# Antibody substitutions at the Cys-Gly-Pro-Cys site of a thioredoxin domain

A tryptophan just ahead of a Cys-Gly-Pro-Cys motif marked the site on the target, a thioredoxin domain-containing protein. The binder was an antibody Fv. All structures and binding outcomes here were computed, and none was measured.

Target: MKKMTLLSANWCGPCGVIKENIVRNEYEVEVIDIDKDHQAAREFGIRGIPTLVVFDNDRPELITGTHNILNKMKEVSNAKTA

Starting Fv: VH: EVQLVESGGGLVQPGRSLRLSCAASGFTFSDSALHWARQVPGKGLEWVSGIDLRIDKTEYADSVKGRFAMSRDNAKNSLYLEMNSLRTEDTALYYCAKGLGGFNYDDVIAMDVWGQGTTVTVSS VL: DIQMTQSPSSLSASVGDRVTITCRASQSVYNLLSWYQQKPGKAPKLLINSANKLQSGVPPWFSGSGSGTDFTLTISSLQPEDFATYYCQQQFKPPYTFGQGTKVEIK

This is the structural model for those sequences.
Amino acid sequence: MKKMTLLSANWCGPCGVIKENIVRNEYEVEVIDIDKDHQAAREFGIRGIPTLVVFDNDRPELITGTHNILNKMKEVSNAKTA
Amino acid sequence: EVQLVESGGGLVQPGRSLRLSCAASGFTFSDSALHWARQVPGKGLEWVSGIDLRIDKTEYADSVKGRFAMSRDNAKNSLYLEMNSLRTEDTALYYCAKGLGGFNYDDVIAMDVWGQGTTVTVSS
Amino acid sequence: DIQMTQSPSSLSASVGDRVTITCRASQSVYNLLSWYQQKPGKAPKLLINSANKLQSGVPPWFSGSGSGTDFTLTISSLQPEDFATYYCQQQFKPPYTFGQGTKVEIK
């Protein structure tokens, strides 16, 4: 089962777009605010936001950028329901 | 001071190959995103390709996909565009450009520093 | 591909005029749109990122607005140095397409 985690911040405009997309589509995505959880940013080795982390059997895949993240969330969510 | 200098343009016949170079200075090359754009004289701009050097992610315009390939040499702070199977429609002034820096990944598509361009002419 | 359509294709205006250039995307690009200025014989210059964020060193009489599919570049008081061609570019989905350009000529 693929688990999705979005690394975001309140000052990040594109992050807001992605969060609204998650709510609208009822996607199963954990959202972490990197200003409130600084350790999460270090643990995933991110160099920027928005970043989506997708776990598949303990292998994290990092998806960066709004377009790519929207597509990846749709892809993963559709596979769960198909 | 951030600078980009393109080179390698010239006159080539259709079907042949050419390699463009973009020499970068004044910023950390491997932590940046770089783009190629082109412009036929008197015409509009066309995005050709881009690479985010932080993650080695490449993207190409459909018109060049499969024919053009980017590569880089970190030691020389240089980006290359290998142009194969050239067509007359590829005739243009080719620019190398640097995306905006910073923590927001979507900003890297906006190109804040441009080189002077190098001209490629594909003609029989 | 996302088509970017600018209006008008060209215009003539006098120094001091308010100039408005529009850019329409064929699908939503959210706020992911940039504006460039290009003077003859020169490389483009980035004016605005993310629809409305003015770049450093850009004169304060430039502004950008819009989201989704409809975007506007405004020159509130046209100066002699603003004679140029202006391009929008969407930053949302590759290929990152430009509009066809708007040529601003000073009368």
């Amino acid at each position: 089962m693929k688990k999705m985690t979005l690394l975001s911040a309140n000052w990040c405009g594109p992050c807001g777009v992605i969060k609204e997309n998650i709510v609208r589509n009822e996607y199963e995505v954990e959202v972490i605010d990197i200003d409130k959880d600084h350790q999460a940013a270090r643990e995933f080795g991110i160099r920027g936001i928005p970043t989506l982390v997708v776990f598949d059997n303990d292998r994290p895949e990092l998806i960066t950028g709004t377009h790519n993240i929207l597509n990846k969330m749709k892809e993963v969510s559709n596979a769960k329901t198909a | 001071e951030v600078q980009l200098v393109e080179s390698g343009g010239g006159l080539v016949q259709p079907g042949r190959s050419l390699r463009l170079s973009c020499a970068a200075s004044g910023f950390t090359f491997s932590d940046s995103a770089l783009h190629w754009a082109r412009q036929v004289p008197g015409k509009g701009l066309e995005w050709v390709s881009g690479i985010d050097l932080r993650i080695d992610k490449t993207e190409y315009a459909d018109s060049v996909k499969g024919r053009f390939a980017m590569s880089r040499d970190n030691a020389k702070n240089s980006l290359y565009l290998e142009m194969n199977s050239l067509r007359t429609e590829d005739t243009a002034l080719y620019y190398c450009a640097k995306g905006l820096g910073g923590f927001n990944y979507d900003d890297v598509i906006a190109m804040d520093v441009w080189g002077q361009g190098t001209t490629v002419t594909v003609s029989s | 591909d996302i088509q970017m359509t600018q209006s008008p294709s060209s215009l003539s205006a006098s120094v001091g005029d308010r100039v408005t250039i529009t850019c329409r995307a064929s699908q939503s690009v959210y706020n992911l749109l940039s504006w460039y200025q290009q003077k003859p014989g020169k490389a483009p210059k980035l004016l605005i990122n993310s629809a409305n964020k003015l770049q450093s060193g850009v004169p304060p009489w430039f502004s950008g607005s819009g989201s989704g599919t409809d975007f506007t570049l405004t020159i509130s008081s046209l100066q002699p140095e603003d004679f140029a061609t202006y391009y929008c570019q969407q930053q949302f989905k590759p290929p990152y397409t430009f509009g066809q350009g708007t040529k601003v000529e000073i009368k």

H: and L: mark the binder's heavy and light chains, each numbered sequentially; target residues have no prefix. Each mutant was made from the template, the best design so far.

## 1. H:R54W + H:E59Q + H:F103W + L:K93H

H:Phe103 in CDR-H3 lay against Trp11, Ile34, Arg47, Gly48 and Ile49, and L:Lys93 in CDR-L3 against His67. H:Arg54 grazed Arg47, and H:Glu59 grazed Asn68. The calculation strongly disfavored the mutant and gave no reliable pose. Tryptophan may have been too bulky at H:103, though no substitution was isolated.

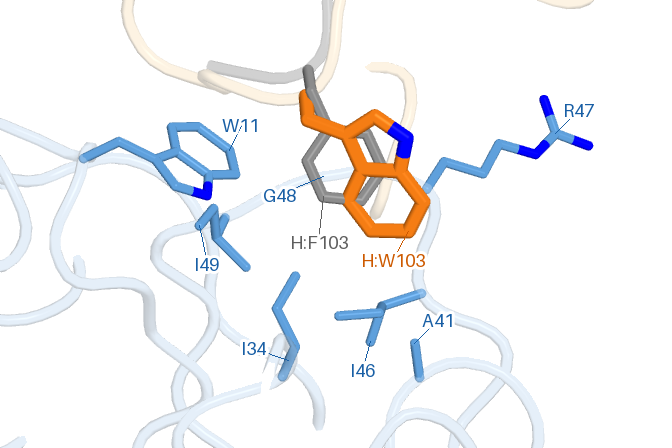
H:F103W, old side chain gray and new orange, with target Trp11, Ile34, Arg47 and Ile49 in blue. These views use one predicted model apiece and draw its polar contacts as dashes; a bond that most other predictions lack is treated as absent in the text.

## 2. H:K57Q + L:L32W

H:Lys57 brushed Thr64 and Asn68, while L:Leu32 just reached Pro14 and Thr66. The predicted effect was negative. The binder could not be placed with confidence, so contacts offered no explanation.

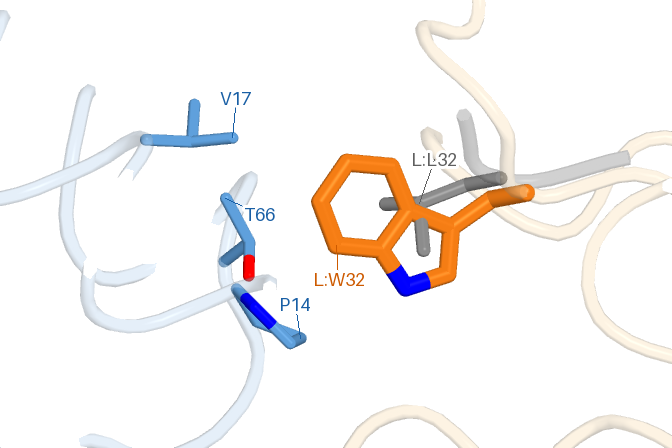
L:L32W with Pro14, Val17 and Thr66.

## 3. H:N104F + L:K93I

H:Asn104 made marginal contact with Pro14, Ile49 and Pro50, and L:Lys93 rested on His67. The pair was predicted to be tolerated, without gain, and the template stayed. H:Phe104 met Trp11, Cys12 and Ile49. L:Ile93 kept His67, suggesting that this contact needed no charge.

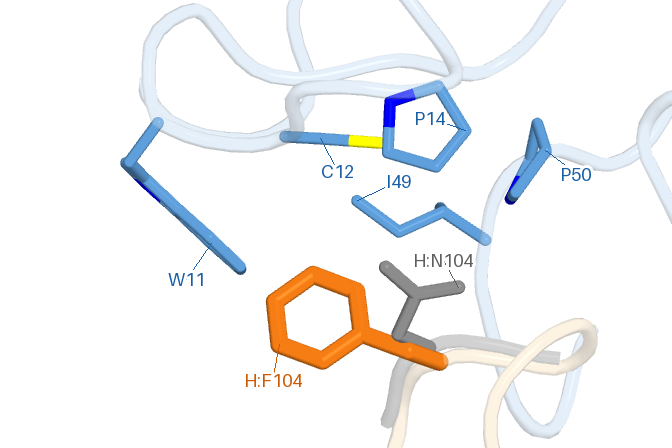
H:N104F with Trp11, Cys12, Pro14 and Ile49.

## 4. H:Y105Q + L:L32S

H:Tyr105 covered Arg47, Gly48, Ile49 and Thr64 and hydrogen-bonded to the Gly48 and Ile49 backbones. L:Leu32 skimmed Pro14 and Thr66. This mutant badly underperformed in silico. No dependable pose emerged, perhaps because both substitutions removed nonpolar surface.

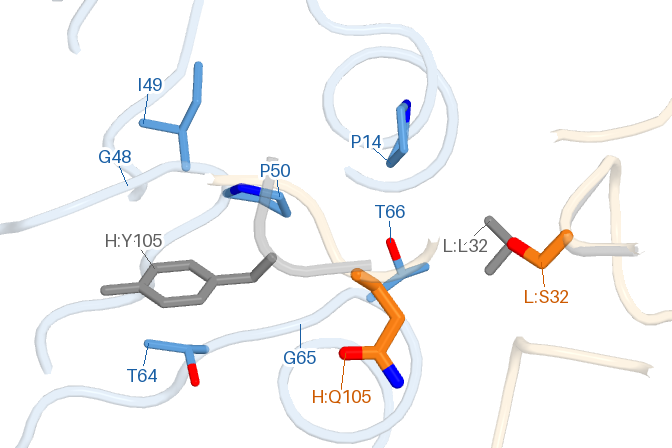
H:Y105Q + L:L32S laid onto the template's pose, with Pro14, Ile49, Thr64 and Thr66.

## 5. H:L34I + H:I55M + H:V108T + L:Y30F

H:Leu34 and H:Val108 had no stable target contact, H:Ile55 grazed Thr64, and L:Tyr30 leaned on Val17. The calculation favored the mutant, which became the template.

H:Met55 lay against Leu62 and Thr64, and L:Phe30 reached Leu70 as well as Val17. The other two positions still lacked stable contacts, and H:Tyr105 lost Arg47. Broader hydrophobic contact plausibly helped, but the credit belonged to the set.

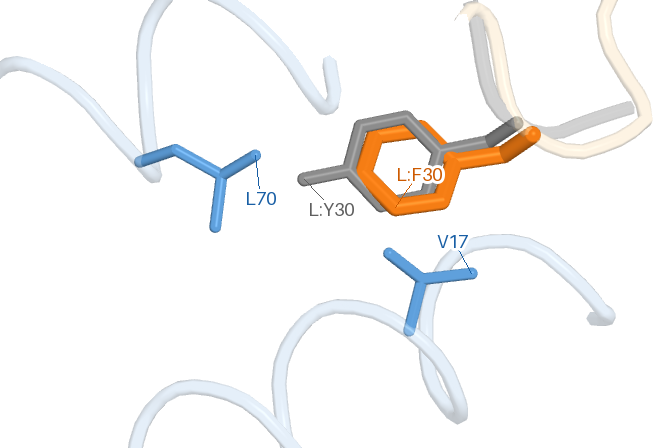
L:Y30F with Val17 and Leu70.

## 6. H:Y105K + H:D106N + L:F30L + L:F92I

H:Tyr105 contacted Gly48, Ile49 and Thr64, while H:Asp106 touched Pro14 and hydrogen-bonded to Thr66's backbone and side chain. L:Phe30 met Val17 and Leu70, and L:Phe92 covered Thr66, His67 and Leu70. The combination was predicted to be severely damaging. Its pose was uncertain; losing three rings and an acid together probably removed too much of the interface.

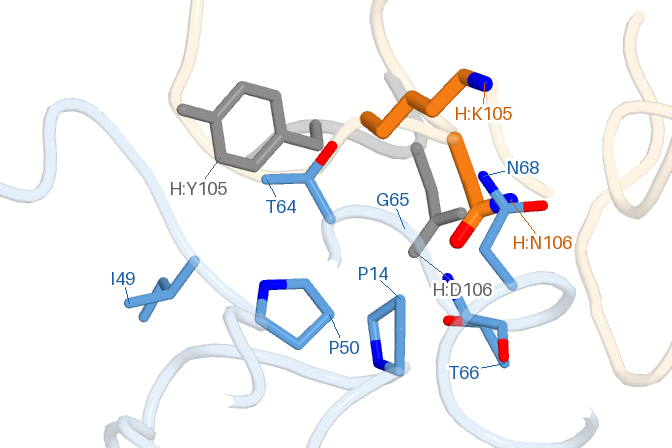
H:Y105K + H:D106N laid onto the template's pose, with Pro14, Ile49, Thr64 and Thr66.

## 7. H:A33V + H:N104V

H:Ala33 had no lasting target contact, and H:Asn104 only brushed Cys12, Pro14, Ile49 and Pro50. The predicted effect was strongly positive, and both substitutions entered the template.

H:Val104 nestled against Trp11, Cys12 and Pro14, whereas H:Val33 gained no stable contact. A compact hydrophobic group likely suited this nonpolar patch better than an amide, which is costly to strip of water. An indirect contribution from H:Val33 remained possible.

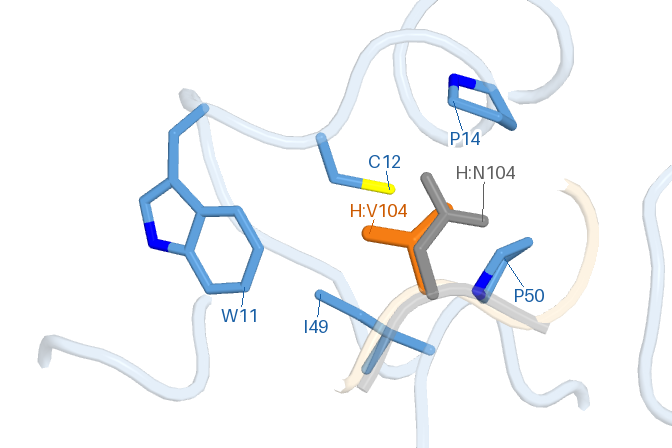
H:N104V with Trp11, Cys12 and Pro14.

## 8. H:F103A + H:Y105W + L:F92R + L:K93T

H:Phe103 spanned Trp11, Ile34 and Arg47 through Ile49, and H:Tyr105 now lay on Thr64 and Gly65. L:Phe92 covered Thr66, His67 and Leu70, sharing His67 with L:Lys93. The mutant was heavily disfavored by the calculation.

H:103 and H:105 kept their backbone hydrogen bonds with Ile49, and H:Trp105 preserved the tyrosine's contacts. H:Ala103 lost its packing, however, and both light-chain positions loosened, which probably explained the decline.

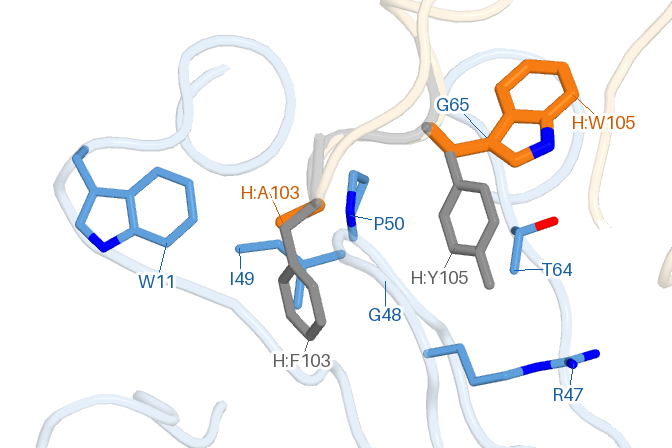
H:F103A + H:Y105W with Trp11, Ile49, Thr64 and Gly65.

## 9. H:V104L + H:D106T

H:Val104 sat against Trp11, Cys12 and Pro14, and H:Asp106 was hydrogen-bonded to Thr66. In silico, this pair underperformed by a wide margin.

The pose shifted: H:Leu104 moved to Ile34 and Arg47, H:Thr106 moved to Trp11 and Cys12, and H:Phe103 lost Trp11, Ile34 and Arg47. New L:Leu32 contacts with Pro14, Val17 and Thr66 did not compensate. The aspartate's bonds, the valine's shape or both may have held the loop in register.

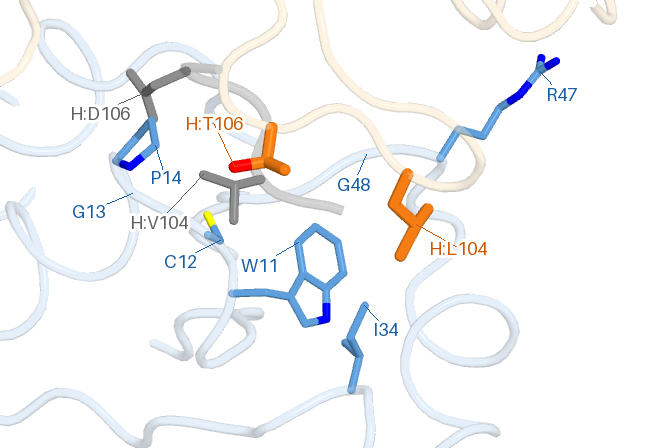
H:V104L + H:D106T with Trp11, Cys12, Ile34 and Arg47, the template laid onto the mutant's pose.

## 10. H:F103S + H:Y105V

H:Phe103 occupied the patch around Trp11 and Ile34, and H:Tyr105 rested on Thr64 and Gly65. The substitutions were predicted to be damaging.

H:Ser103 retained only its backbone bond to Ile49, whereas H:Val105 kept the tyrosine's contacts and added Gly48. Lost packing at H:103 seemed the likelier cause, although H:Arg54 also came near the like-charged Arg47.

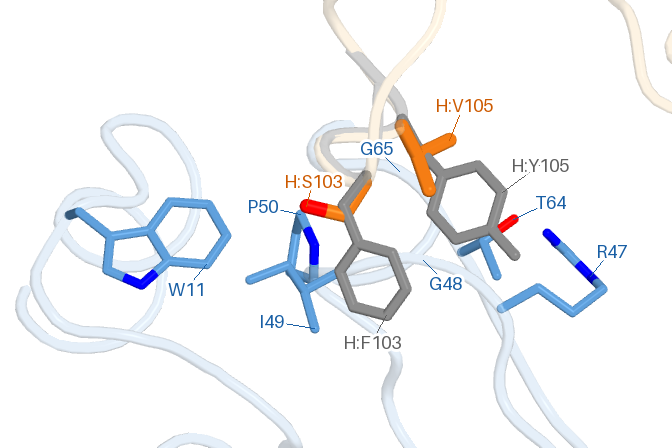
H:F103S + H:Y105V with Trp11, Gly48, Ile49 and Thr64.

## 11. H:Y105A + L:K93Y

H:Tyr105 touched Thr64 and Gly65, and L:Lys93 touched His67. A strongly negative effect was predicted.

H:Ala105 kept just the Ile49 backbone bond, and H:Arg54 again approached Arg47. Alanine was probably too short to cover this surface. L:Tyr93 held His67, but a cost there could not be excluded.

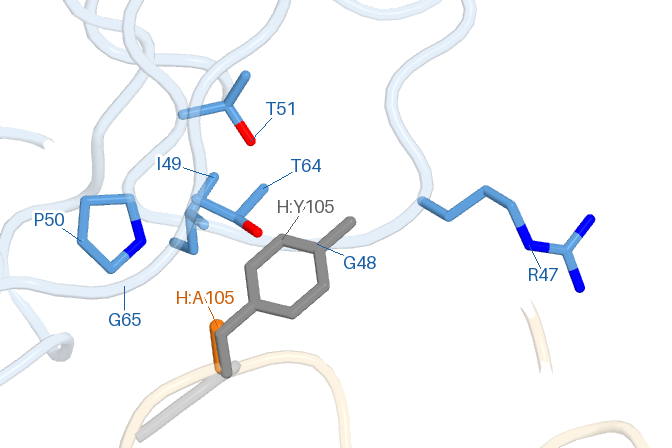
H:Y105A with Ile49, Thr64 and Gly65.

## 12. H:F103Q + H:Y105S + H:D106T + L:F92N

H:Phe103 and H:Tyr105 paired with the Ile49 backbone, H:Asp106 bonded to Thr66, and L:Phe92 lay across Thr66, His67 and Leu70. The calculation sharply disfavored this mutant and left its pose unresolved. Polar side chains presumably could not replace the rings' packing.

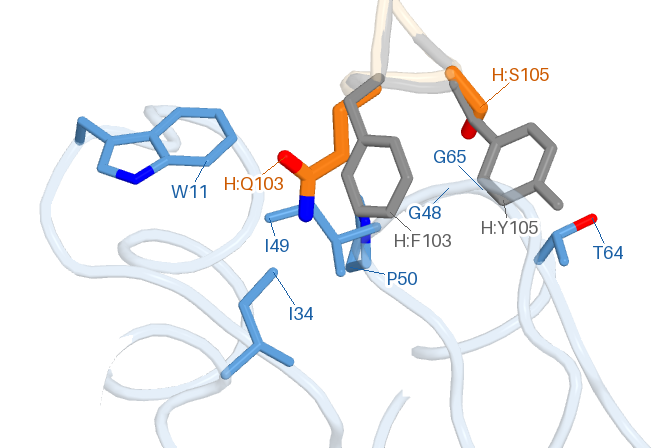
H:F103Q + H:Y105S laid onto the template's pose, with Trp11, Ile34, Ile49 and Thr64.

## 13. H:F103Y + L:F30T

H:Phe103 met Trp11, Ile34 and Arg47 through Ile49, while L:Phe30 bridged Val17 and Leu70. The predicted effect was about neutral, leaving the template unchanged. H:Tyr103 reproduced the phenylalanine's contacts and L:Thr30 kept only Val17, suggesting room for a hydroxyl at H:103 and some latitude at L:30.

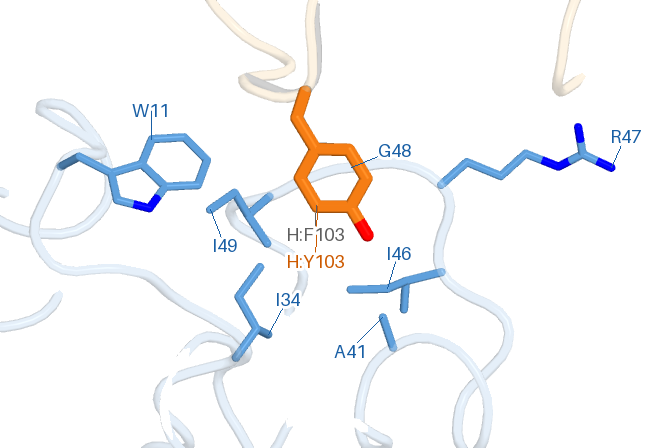
H:F103Y with Trp11, Ile34, Arg47 and Ile49.

## 14. H:F103L + H:V104I + L:Q91N + L:K93I

H:Phe103 and H:Val104 shared Trp11, L:Lys93 met His67, and L:Gln91 had no persistent target contact. The mutant roughly matched the template in silico and was not adopted.

Both isoleucines preserved their predecessors' contacts. H:Leu103 kept only Trp11 and the Ile49 backbone bond, hinting that Trp11 was this side chain's most useful partner.

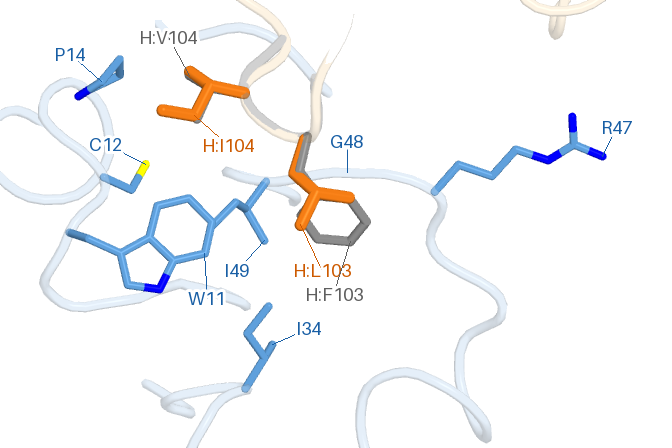
H:F103L + H:V104I with Trp11, Cys12, Pro14 and Ile49.

## 15. H:F103Y + H:V104T + L:F92L + L:K93Y

H:Phe103 reached from Trp11 to Ile49, and H:Val104 touched Trp11, Cys12 and Pro14. L:Phe92 covered Thr66, His67 and Leu70, with L:Lys93 also on His67. The set was predicted to be highly damaging.

H:Tyr103 and L:Tyr93 maintained their contacts, but H:Thr104 kept only Pro14 and L:Leu92 only Thr66. Those two losses were the likeliest causes.

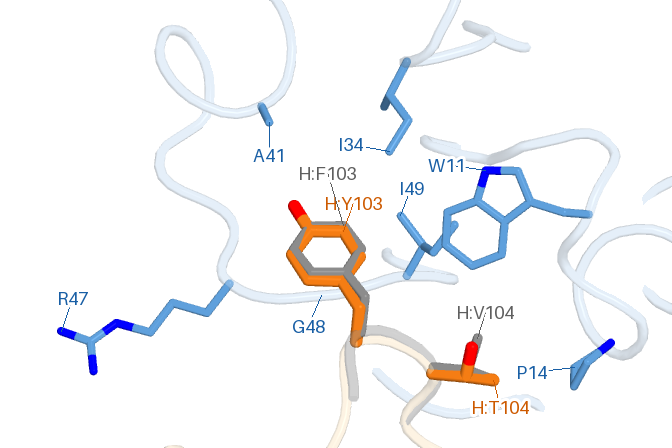
H:F103Y + H:V104T with Trp11, Pro14, Ile34 and Ile49.

## The final design and the target's preferences

Mutant 7 was the best overall, carrying H:A33V + H:L34I + H:I55M + H:N104V + H:V108T + L:Y30F. It far outperformed the starting Fv in silico, with a confidently predicted interface.

Final Fv: VH: EVQLVESGGGLVQPGRSLRLSCAASGFTFSDSVIHWARQVPGKGLEWVSGIDLRMDKTEYADSVKGRFAMSRDNAKNSLYLEMNSLRTEDTALYYCAKGLGGFVYDDTIAMDVWGQGTTVTVSS VL: DIQMTQSPSSLSASVGDRVTITCRASQSVFNLLSWYQQKPGKAPKLLINSANKLQSGVPPWFSGSGSGTDFTLTISSLQPEDFATYYCQQQFKPPYTFGQGTKVEIK

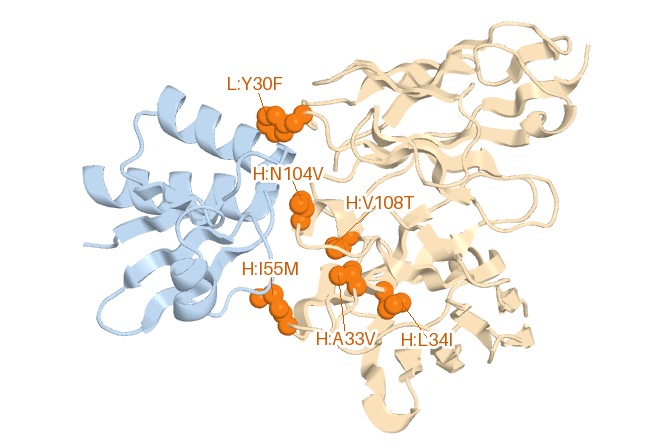
The final complex, target pale blue and binder pale orange, with side chains that differ from the start as orange spheres.

CDR-H3 carried most of the modelled interface. Since substitutions always came in groups, the preferences at single positions were inferred. The predictions favored phenylalanine, tyrosine or leucine at H:103 against Trp11, and valine or isoleucine at H:104 against Trp11, Cys12 and Pro14. They also favored keeping tyrosine at H:105 over Thr64 and Gly65, and aspartate at H:106 to hydrogen-bond with Thr66.

In the light chain, they favored phenylalanine at L:92 across Thr66, His67 and Leu70. L:30 accepted phenylalanine or threonine, and L:93 lysine or isoleucine.

The combinations to avoid, by these predictions, put small or polar nonaromatic residues at H:103 or H:105, made H:104 polar, or replaced H:Asp106 or L:Phe92. Backbone pairing with Ile49 appeared insufficient without side-chain packing around it.